The target was an HNH endonuclease.

Target sequence: MKEDKAGKGAVRWADVIEITAVNLANKARATVASSNGQQVSRTVKNKDLRFAPADDFKKYIEALIKDQEGRCAITGIEMQHFGREDDPQLLCSLDRIDSDGHYEPGNLQIVCRFVNRWKSDTKDDEFRRLVALVRCAGDPG

Starting nanobody, numbered sequentially rather than by an antibody scheme: QLQLVESGGGLVQAGGSMRLSCAASKNIYVYEMGWHRQAPGKQRELVAKIILGGTDYADSVKGRFTISRDNTKNTVYLQMNSLKVEDTAVYYCAALLSFNSGPYWGQGTQVTVSS

Predicted structure:
């Protein structure tokens, strides 16, 4: 777990993770609320939030970040947190593994914001294959 | 990195009860936890699974087996009652994080039900 800066009264790492989880949960709730409309965009589809009680969603996101040790699920890059970032592209972002599915246990991972944008609606396994190709292209063995 | 260790298996007479335990090496809150079993010469089959308080059971064990979890101990249990000879198998604990990955498996514990 990443330590905060040395200093009296420093923000606890658990509190940083909770703030991030709240922000990600709110963004997901907003996405769900807009998904029943006529918006046939590549980013809005009919989807549900399948966590009950509702507090379990935030808890689940917190637990994902901890399980991933603060690293992007796809790239392994250390993610940054809302309100403390130097690079907004490295902020935590909530990804549905199957982009046609719901916000539900087993269908979620935390990735860097830029990764989420690049992945879009690409299948998770195909995107991971493409990432591996990019990594090998610089210095393939 | 997630390691699973099963315990509690052994020999039991038909009609008896047994409780299996699966200890995980880290917090299991986000994982779908399950028990599978494999009888000699048969394919491994799902017995029970649990995620966030929801449970599901194979038809052959409904009403007899109960899966539960204790997140403070990172442990999953399988309570097996009214055991039948047909329940004889190696029982495996499984943990699944996401739809796009295979489960982590324990090494298994033998359950033998004698008539």
């Amino acid at each position: 777990m990443k330590e905060d800066k040395a200093g009296k009264g420093a923000v606890r790492w658990a509190d940083v993770i909770e703030i991030t989880a709240v922000n990600l949960a709110n963004k997901a709730r907003a996405t769900v609320a807009s998904s029943n409309g006529q918006q046939v965009s590549r980013t809005v589809k009919n989807k549900d939030l399948r966590f009950a009680p509702a507090d379990d969603f935030k808890k689940y996101i917190e637990a994902l970040i901890k399980d991933q040790e603060g690293r992007c699920a796809i790239t392994g890059i250390e993610m940054q947190h809302f309100g403390r970032e130097d690079d907004p592209q490295l902020l935590c972002s909530l990804d549905r593994i199957d982009s046609d599915g719901h916000y539900e246990p087993g269908n979620l991972q935390i990735v860097c914001r830029f990764v989420n944008r690049w992945k879009s609606d690409t299948k998770d396994d195909e995107f991971r294959r493409l990432v591996a190709l990019v990594r090998c292209a610089g210095d393939p063995g | 990195q997630l390691q699973l260790v099963e315990s509690g298996g052994g020999l039991v007479q038909a009609g008896g009860s047994m409780r299996l335990s699966c200890a995980a090496s880290k917090n299991i809150y986000v994982y779908e936890m399950g028990w599978h079993r494999q009888a000699p010469g048969k394919q491994r089959e799902l017995v029970a699974k649990i995620i966030l308080g929801g449970t599901d059971y194979a038809d052959s064990v409904k009403g007899r087996f109960t899966i539960s979890r204790d997140n403070t101990k990172n442990t999953v249990y399988l309570q097996m009652n009214s055991l039948k000879v047909e329940d004889t198998a190696v029982y495996y604990c499984a943990a699944l994080l996401s739809f796009n990955s295979g489960p982590y498996w324990g090494q298994g514990t033998q359950v033998t039900v004698s008539s």

All structures and binding effects described here were predicted by computation, and none was measured in an experiment.

## Design 1: F99W

F99W, in the binder's CDR3, underperformed in silico against the starting design, which served as the first reference. F99 had rested against target E104, G106 and N107, with a backbone-to-backbone hydrogen bond to G106. The tryptophan variant could not be placed reliably on the target, so a poor fit of the larger ring remained only a possibility. The edit was dropped.

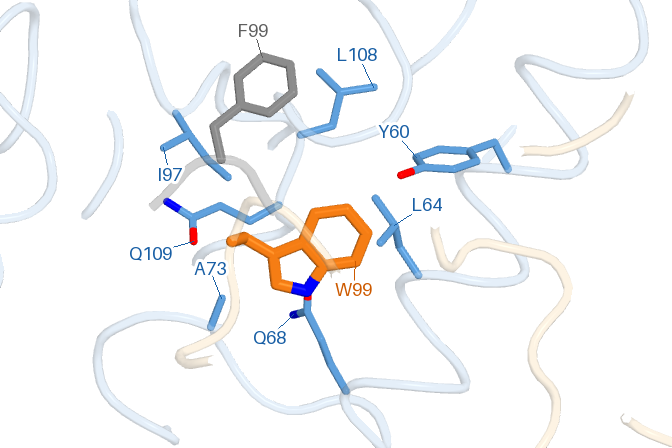
F99W laid onto the reference pose, with the old side chain in gray, the new one in orange and target residues, including L64, I97 and Q109, in blue. Here and below, any dashes link polar atoms that lie close in one sampled model; the text counts only contacts that most of the models share.

## Design 2: F99Y

With F99Y, predicted affinity was essentially unchanged. The tyrosine lay away from the target's E104 loop, against L64, Q68, A73 and Q109, and hydrogen-bonded to D67. Meanwhile, binder L52 lost target Y60 and binder N100 lost target I97. Gains and losses may have cancelled, and the reference kept F99.

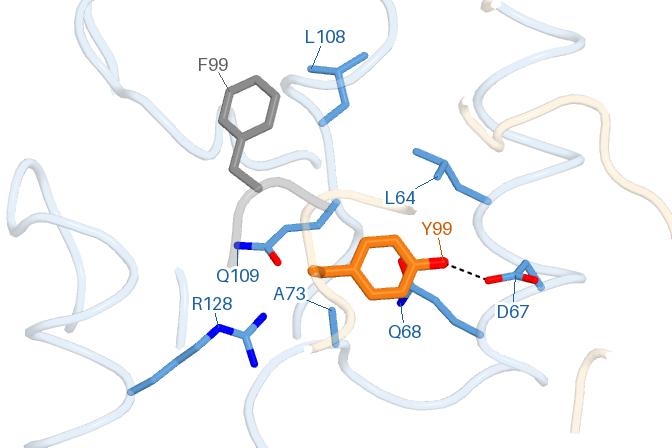
F99Y near target L64, D67, Q68 and Q109, with the old binder laid onto the new pose.

## Design 3: Y31H+S98H

Y31H+S98H gave a poorer predicted binder and was not kept. In the reference, Y31 of CDR1 lay against target D67 and hydrogen-bonded to it, while S98 of CDR3 only grazed target I97 and G106. The variant had no dependable binding geometry. Losing the tyrosine's bond was a plausible cost, but the effects of the two histidines could not be separated.

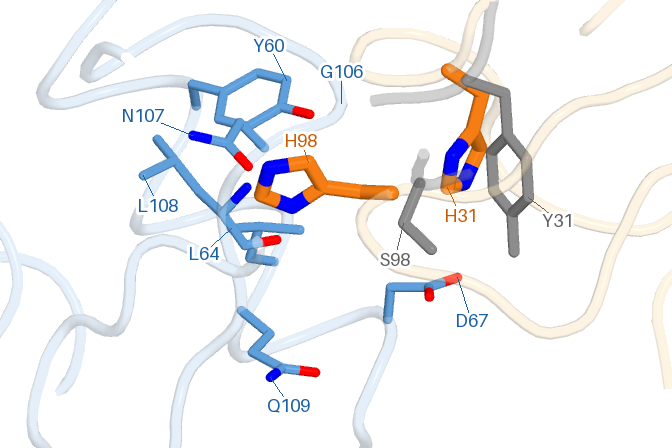
Y31H+S98H laid onto the reference pose, near target Y60, L64, D67 and G106.

## Design 4: Y29F+L97I

Y29F+L97I came out behind in the prediction. Y29 of CDR1 had lain along K59, Y60 and A63 of a target helix, and L97 of CDR3 had been in marginal contact with target Y60, L64, D67 and G106. The edits merely removed a hydroxyl and moved a side-chain branch, yet no trustworthy complex emerged. The contacts did not explain this, and the reference stood.

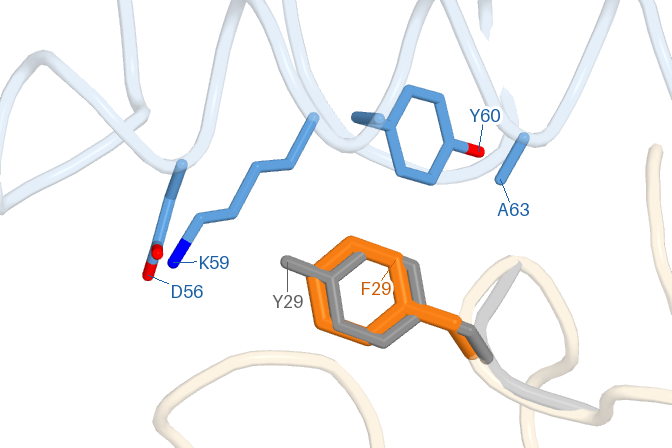
Y29F beside target D56, K59, Y60 and A63.

## Design 5: K26R+L97A

Predicted affinity decreased with K26R+L97A, and neither edit was retained. K26 of CDR1 had formed a salt bridge with target D67. Arginine preserved the charge in a larger, flatter group, while alanine removed most of a leucine that had skimmed target L64 and D67. The variant's position on the target was uncertain, and either edit could have been responsible.

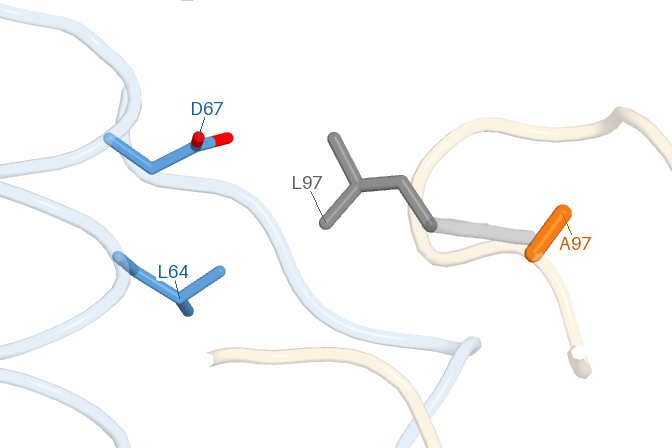
L97A with target L64 and D67.

## Design 6: F99R+N100R

F99R+N100R outperformed the starting design in silico and became the reference. Binder R99 exchanged the phenylalanine's loop packing and backbone hydrogen bond for a salt bridge with target E104. Binder R100 still touched target I97, and the asparagine's hydrogen bond to target D124 gave way to a salt bridge. R100 also lay against target R128, bringing like charges close together. Pairing with the acidic residues probably outweighed that repulsion, although neither edit could be credited alone.

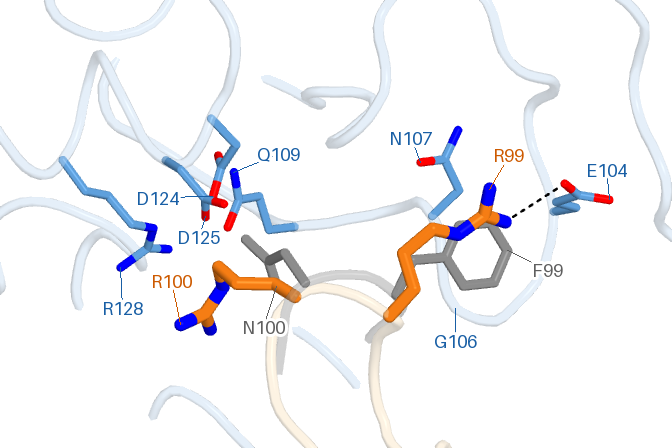
F99R+N100R among target residues including E104, G106, D124 and R128.

## Design 7: Y29Q+S98W

Y29Q+S98W was far inferior by the score and was discarded. Binder Y29 had covered target K59 and A63, whereas binder S98 had hardly reached target I97 and G106. No reliable arrangement was found for the variant. Replacing a flat ring with a flexible amide may have cost packing, the tryptophan may have crowded the target loops, or both.

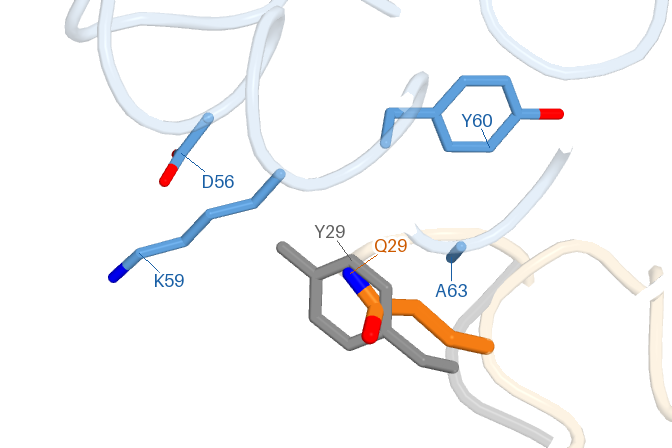
Y29Q next to target D56, K59, Y60 and A63.

## Design 8: L52M+S98N

L52M+S98N made a better predicted binder, and both edits entered the reference. In CDR2, L52 had contacted target F51 and Y60, and the longer, unbranched methionine reached D56 and P105 as well. In CDR3, N98 settled against target I97 and G106, which serine had only brushed, and binder R99 gained a backbone-to-backbone hydrogen bond with target G106. A closer fit at both sites was the likely reason, with each edit's share unknown.

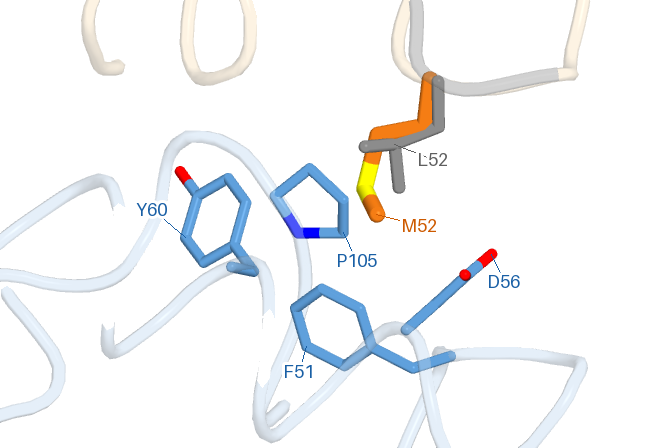
L52M with target F51, D56, Y60 and P105.

## Design 9: I51L

I51L, in CDR2, came out about level with the reference in the prediction. Isoleucine and leucine both sat against target P105, which suggested that this nonpolar contact tolerated either branching pattern at the same size. The reference kept I51.

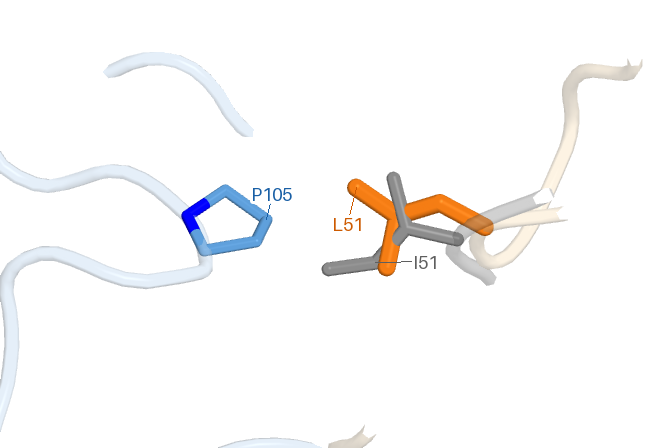
I51L beside target P105.

## Design 10: Y31F+M52V

Y31F+M52V underperformed in silico, leaving design 8 as the reference. Lacking the hydroxyl, binder F31 made no hydrogen bond to target D67 and scarcely met it. The shorter binder V52 kept target D56 and Y60 but no longer reached F51 or P105, and binder I51 also came away from P105. Both the polar and the nonpolar losses could have contributed.

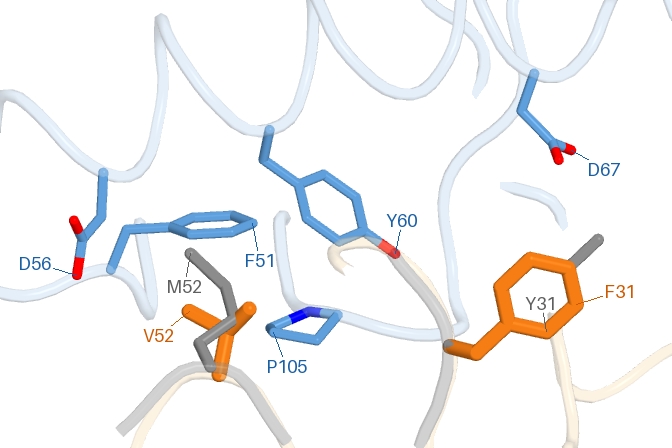
Y31F+M52V with target F51, D56, Y60, D67 and P105.

## Design 11: K26R+V30P

K26R+V30P lowered predicted affinity and was set aside. Binder R26 made only glancing contact with target K66 and D67, in place of the lysine's salt bridge. Binder V30 had spanned target Y60, A63, L64 and D67, whereas proline sat on K59, Y60 and A63.

Binder Y29 left target A63 and hydrogen-bonded to D56, and binder Y31 lost its packing against target D67, as though CDR1 had slid along the helix. Binder R99 also lost a salt bridge that it had made with target D98 in the reference. A new backbone hydrogen bond from binder L97 to target Y60 apparently did not compensate.

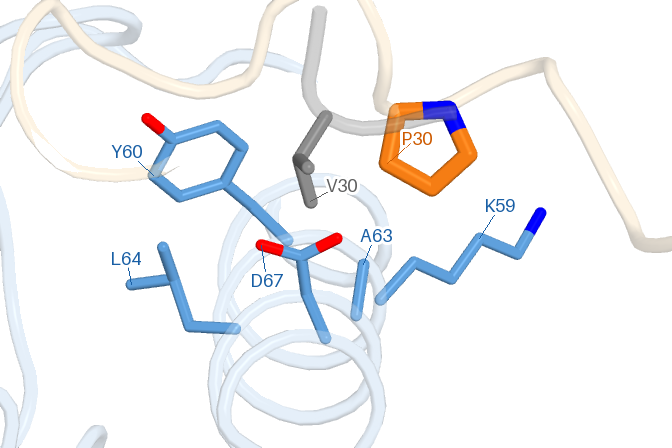
V30P along target K59, Y60, A63, L64 and D67.

## Design 12: Y29V+I51F

The prediction put Y29V+I51F behind the reference, which stayed in place. Where binder Y29 had covered target K59, Y60 and A63, valine reached only A63. Binder F51 kept the isoleucine's contact with target P105 and added target Y60, but binder M52 lost its own contact with Y60. The new ring may have displaced its neighbor, while the valine left less of the helix covered.

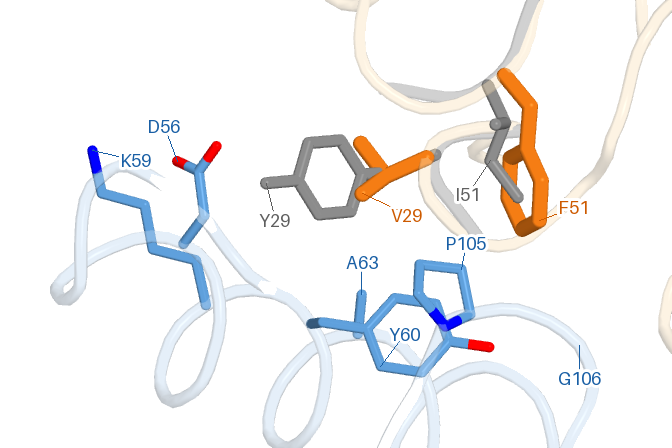
Y29V+I51F near target K59, Y60, A63 and P105.

## Design 13: Y31N

Y31N was a poorer predicted binder and was not carried forward. Asparagine can donate hydrogen bonds, but it was probably too short to reach target D67 as tyrosine had, and it made no lasting target contact. Binder K26 lost its salt bridge to D67 too. Binder Y29 and V30 both left target A63, picking up D56 and K59 respectively. This resembled the shift in design 11 and suggested that Y31 helped hold CDR1 in register.

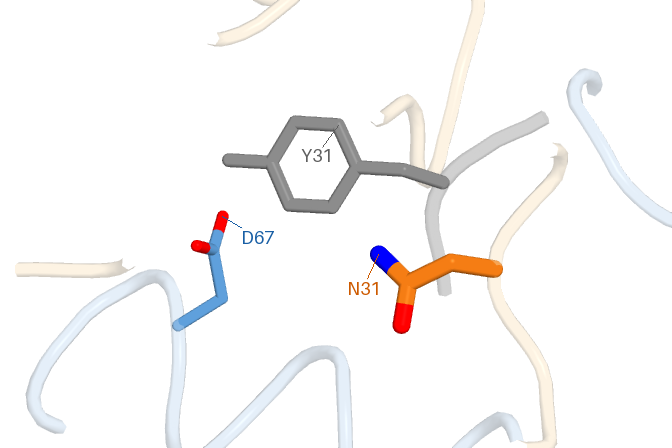
Y31N with target D67.

## Design 14: R100N

Predicted affinity increased with R100N, which restored the starting residue and gave a new reference. The salt bridge from binder R100 to target D124 became a hydrogen bond, and the neutral asparagine stayed against target R128 without the opposing push of a like charge. Relief of that repulsion was the likely benefit, and the gain came even though binder R99 lost its links to target D98, G106 and N107. The result hinted that F99R had driven the gain in design 6, although the background had since changed.

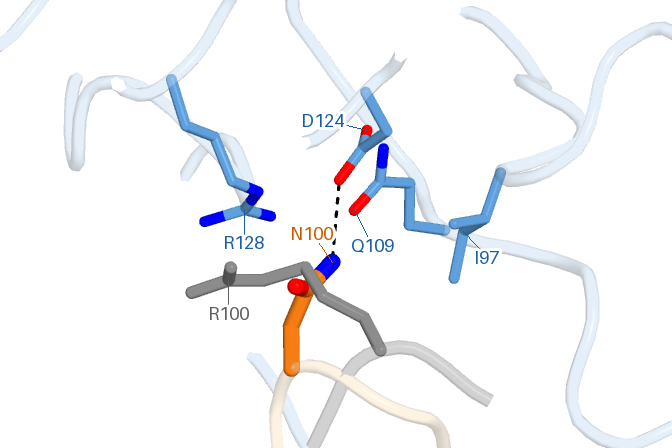
R100N among target I97, Q109, D124 and R128.

## Design 15: Y31H

Y31H, this time alone, came out far behind the reference in the prediction and was dropped. Binder Y31 had both touched and hydrogen-bonded to target D67, while the histidine variant could not be positioned with any certainty. Although aromatic and able to donate a hydrogen bond, histidine probably lacked the reach and geometry of tyrosine.

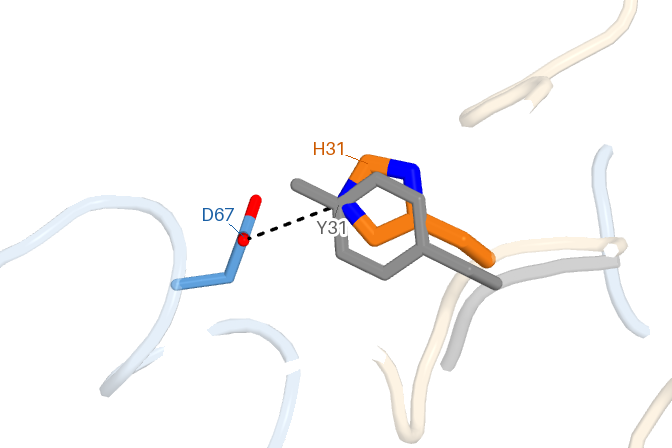
Y31H beside target D67.

## What the predictions favored

The best overall was design 14, which differed from the start by L52M+S98N+F99R. It was a far better predicted binder than the starting nanobody, and its interface was modelled with confidence.

Final sequence: QLQLVESGGGLVQAGGSMRLSCAASKNIYVYEMGWHRQAPGKQRELVAKIIMGGTDYADSVKGRFTISRDNTKNTVYLQMNSLKVEDTAVYYCAALLNRNSGPYWGQGTQVTVSS

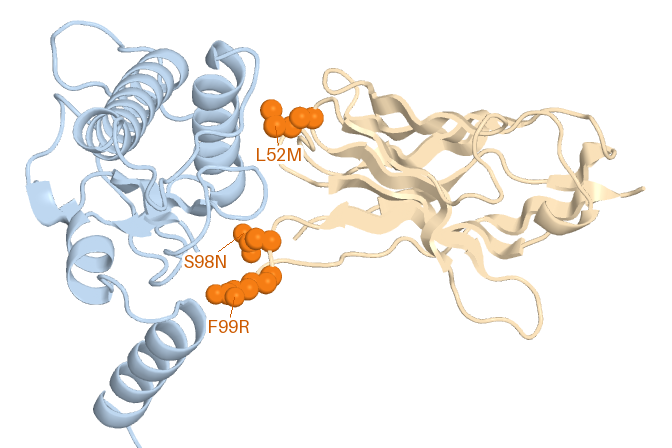
The whole final complex, with the target in pale blue, the binder in pale orange and the side chains of L52M+S98N+F99R as orange spheres.

Along the target helix from K59 to D67, the predictions favored a CDR1 with Y29 and V30 for packing, and with K26 and Y31 supplying a positive charge and a long-reaching hydroxyl to target D67. The evidence was clearest for Y31, where asparagine and histidine each lowered predicted affinity alone. Binder positions 26, 29 and 30 were changed only in paired edits, all of which underperformed.

In CDR2, the preference was for isoleucine or leucine at position 51, against target P105, and a long, flexible nonpolar side chain at 52, spanning target F51, Y60 and P105. In CDR3, the favored combination was a modest amide at 98 against target I97 and G106, arginine at 99, and a neutral hydrogen-bond donor at 100 for target D124. Binder R99 ended up simply resting on target I97, so its value could not be assigned to a fixed salt bridge.

The predictions argued against shortening binder Y31, placing tryptophan at binder position 99, or setting a positive charge beside target R128. Less directly, the paired edits cautioned against small side chains at binder positions 29 and 52, proline at 30, and aromatic rings at 51 and 98.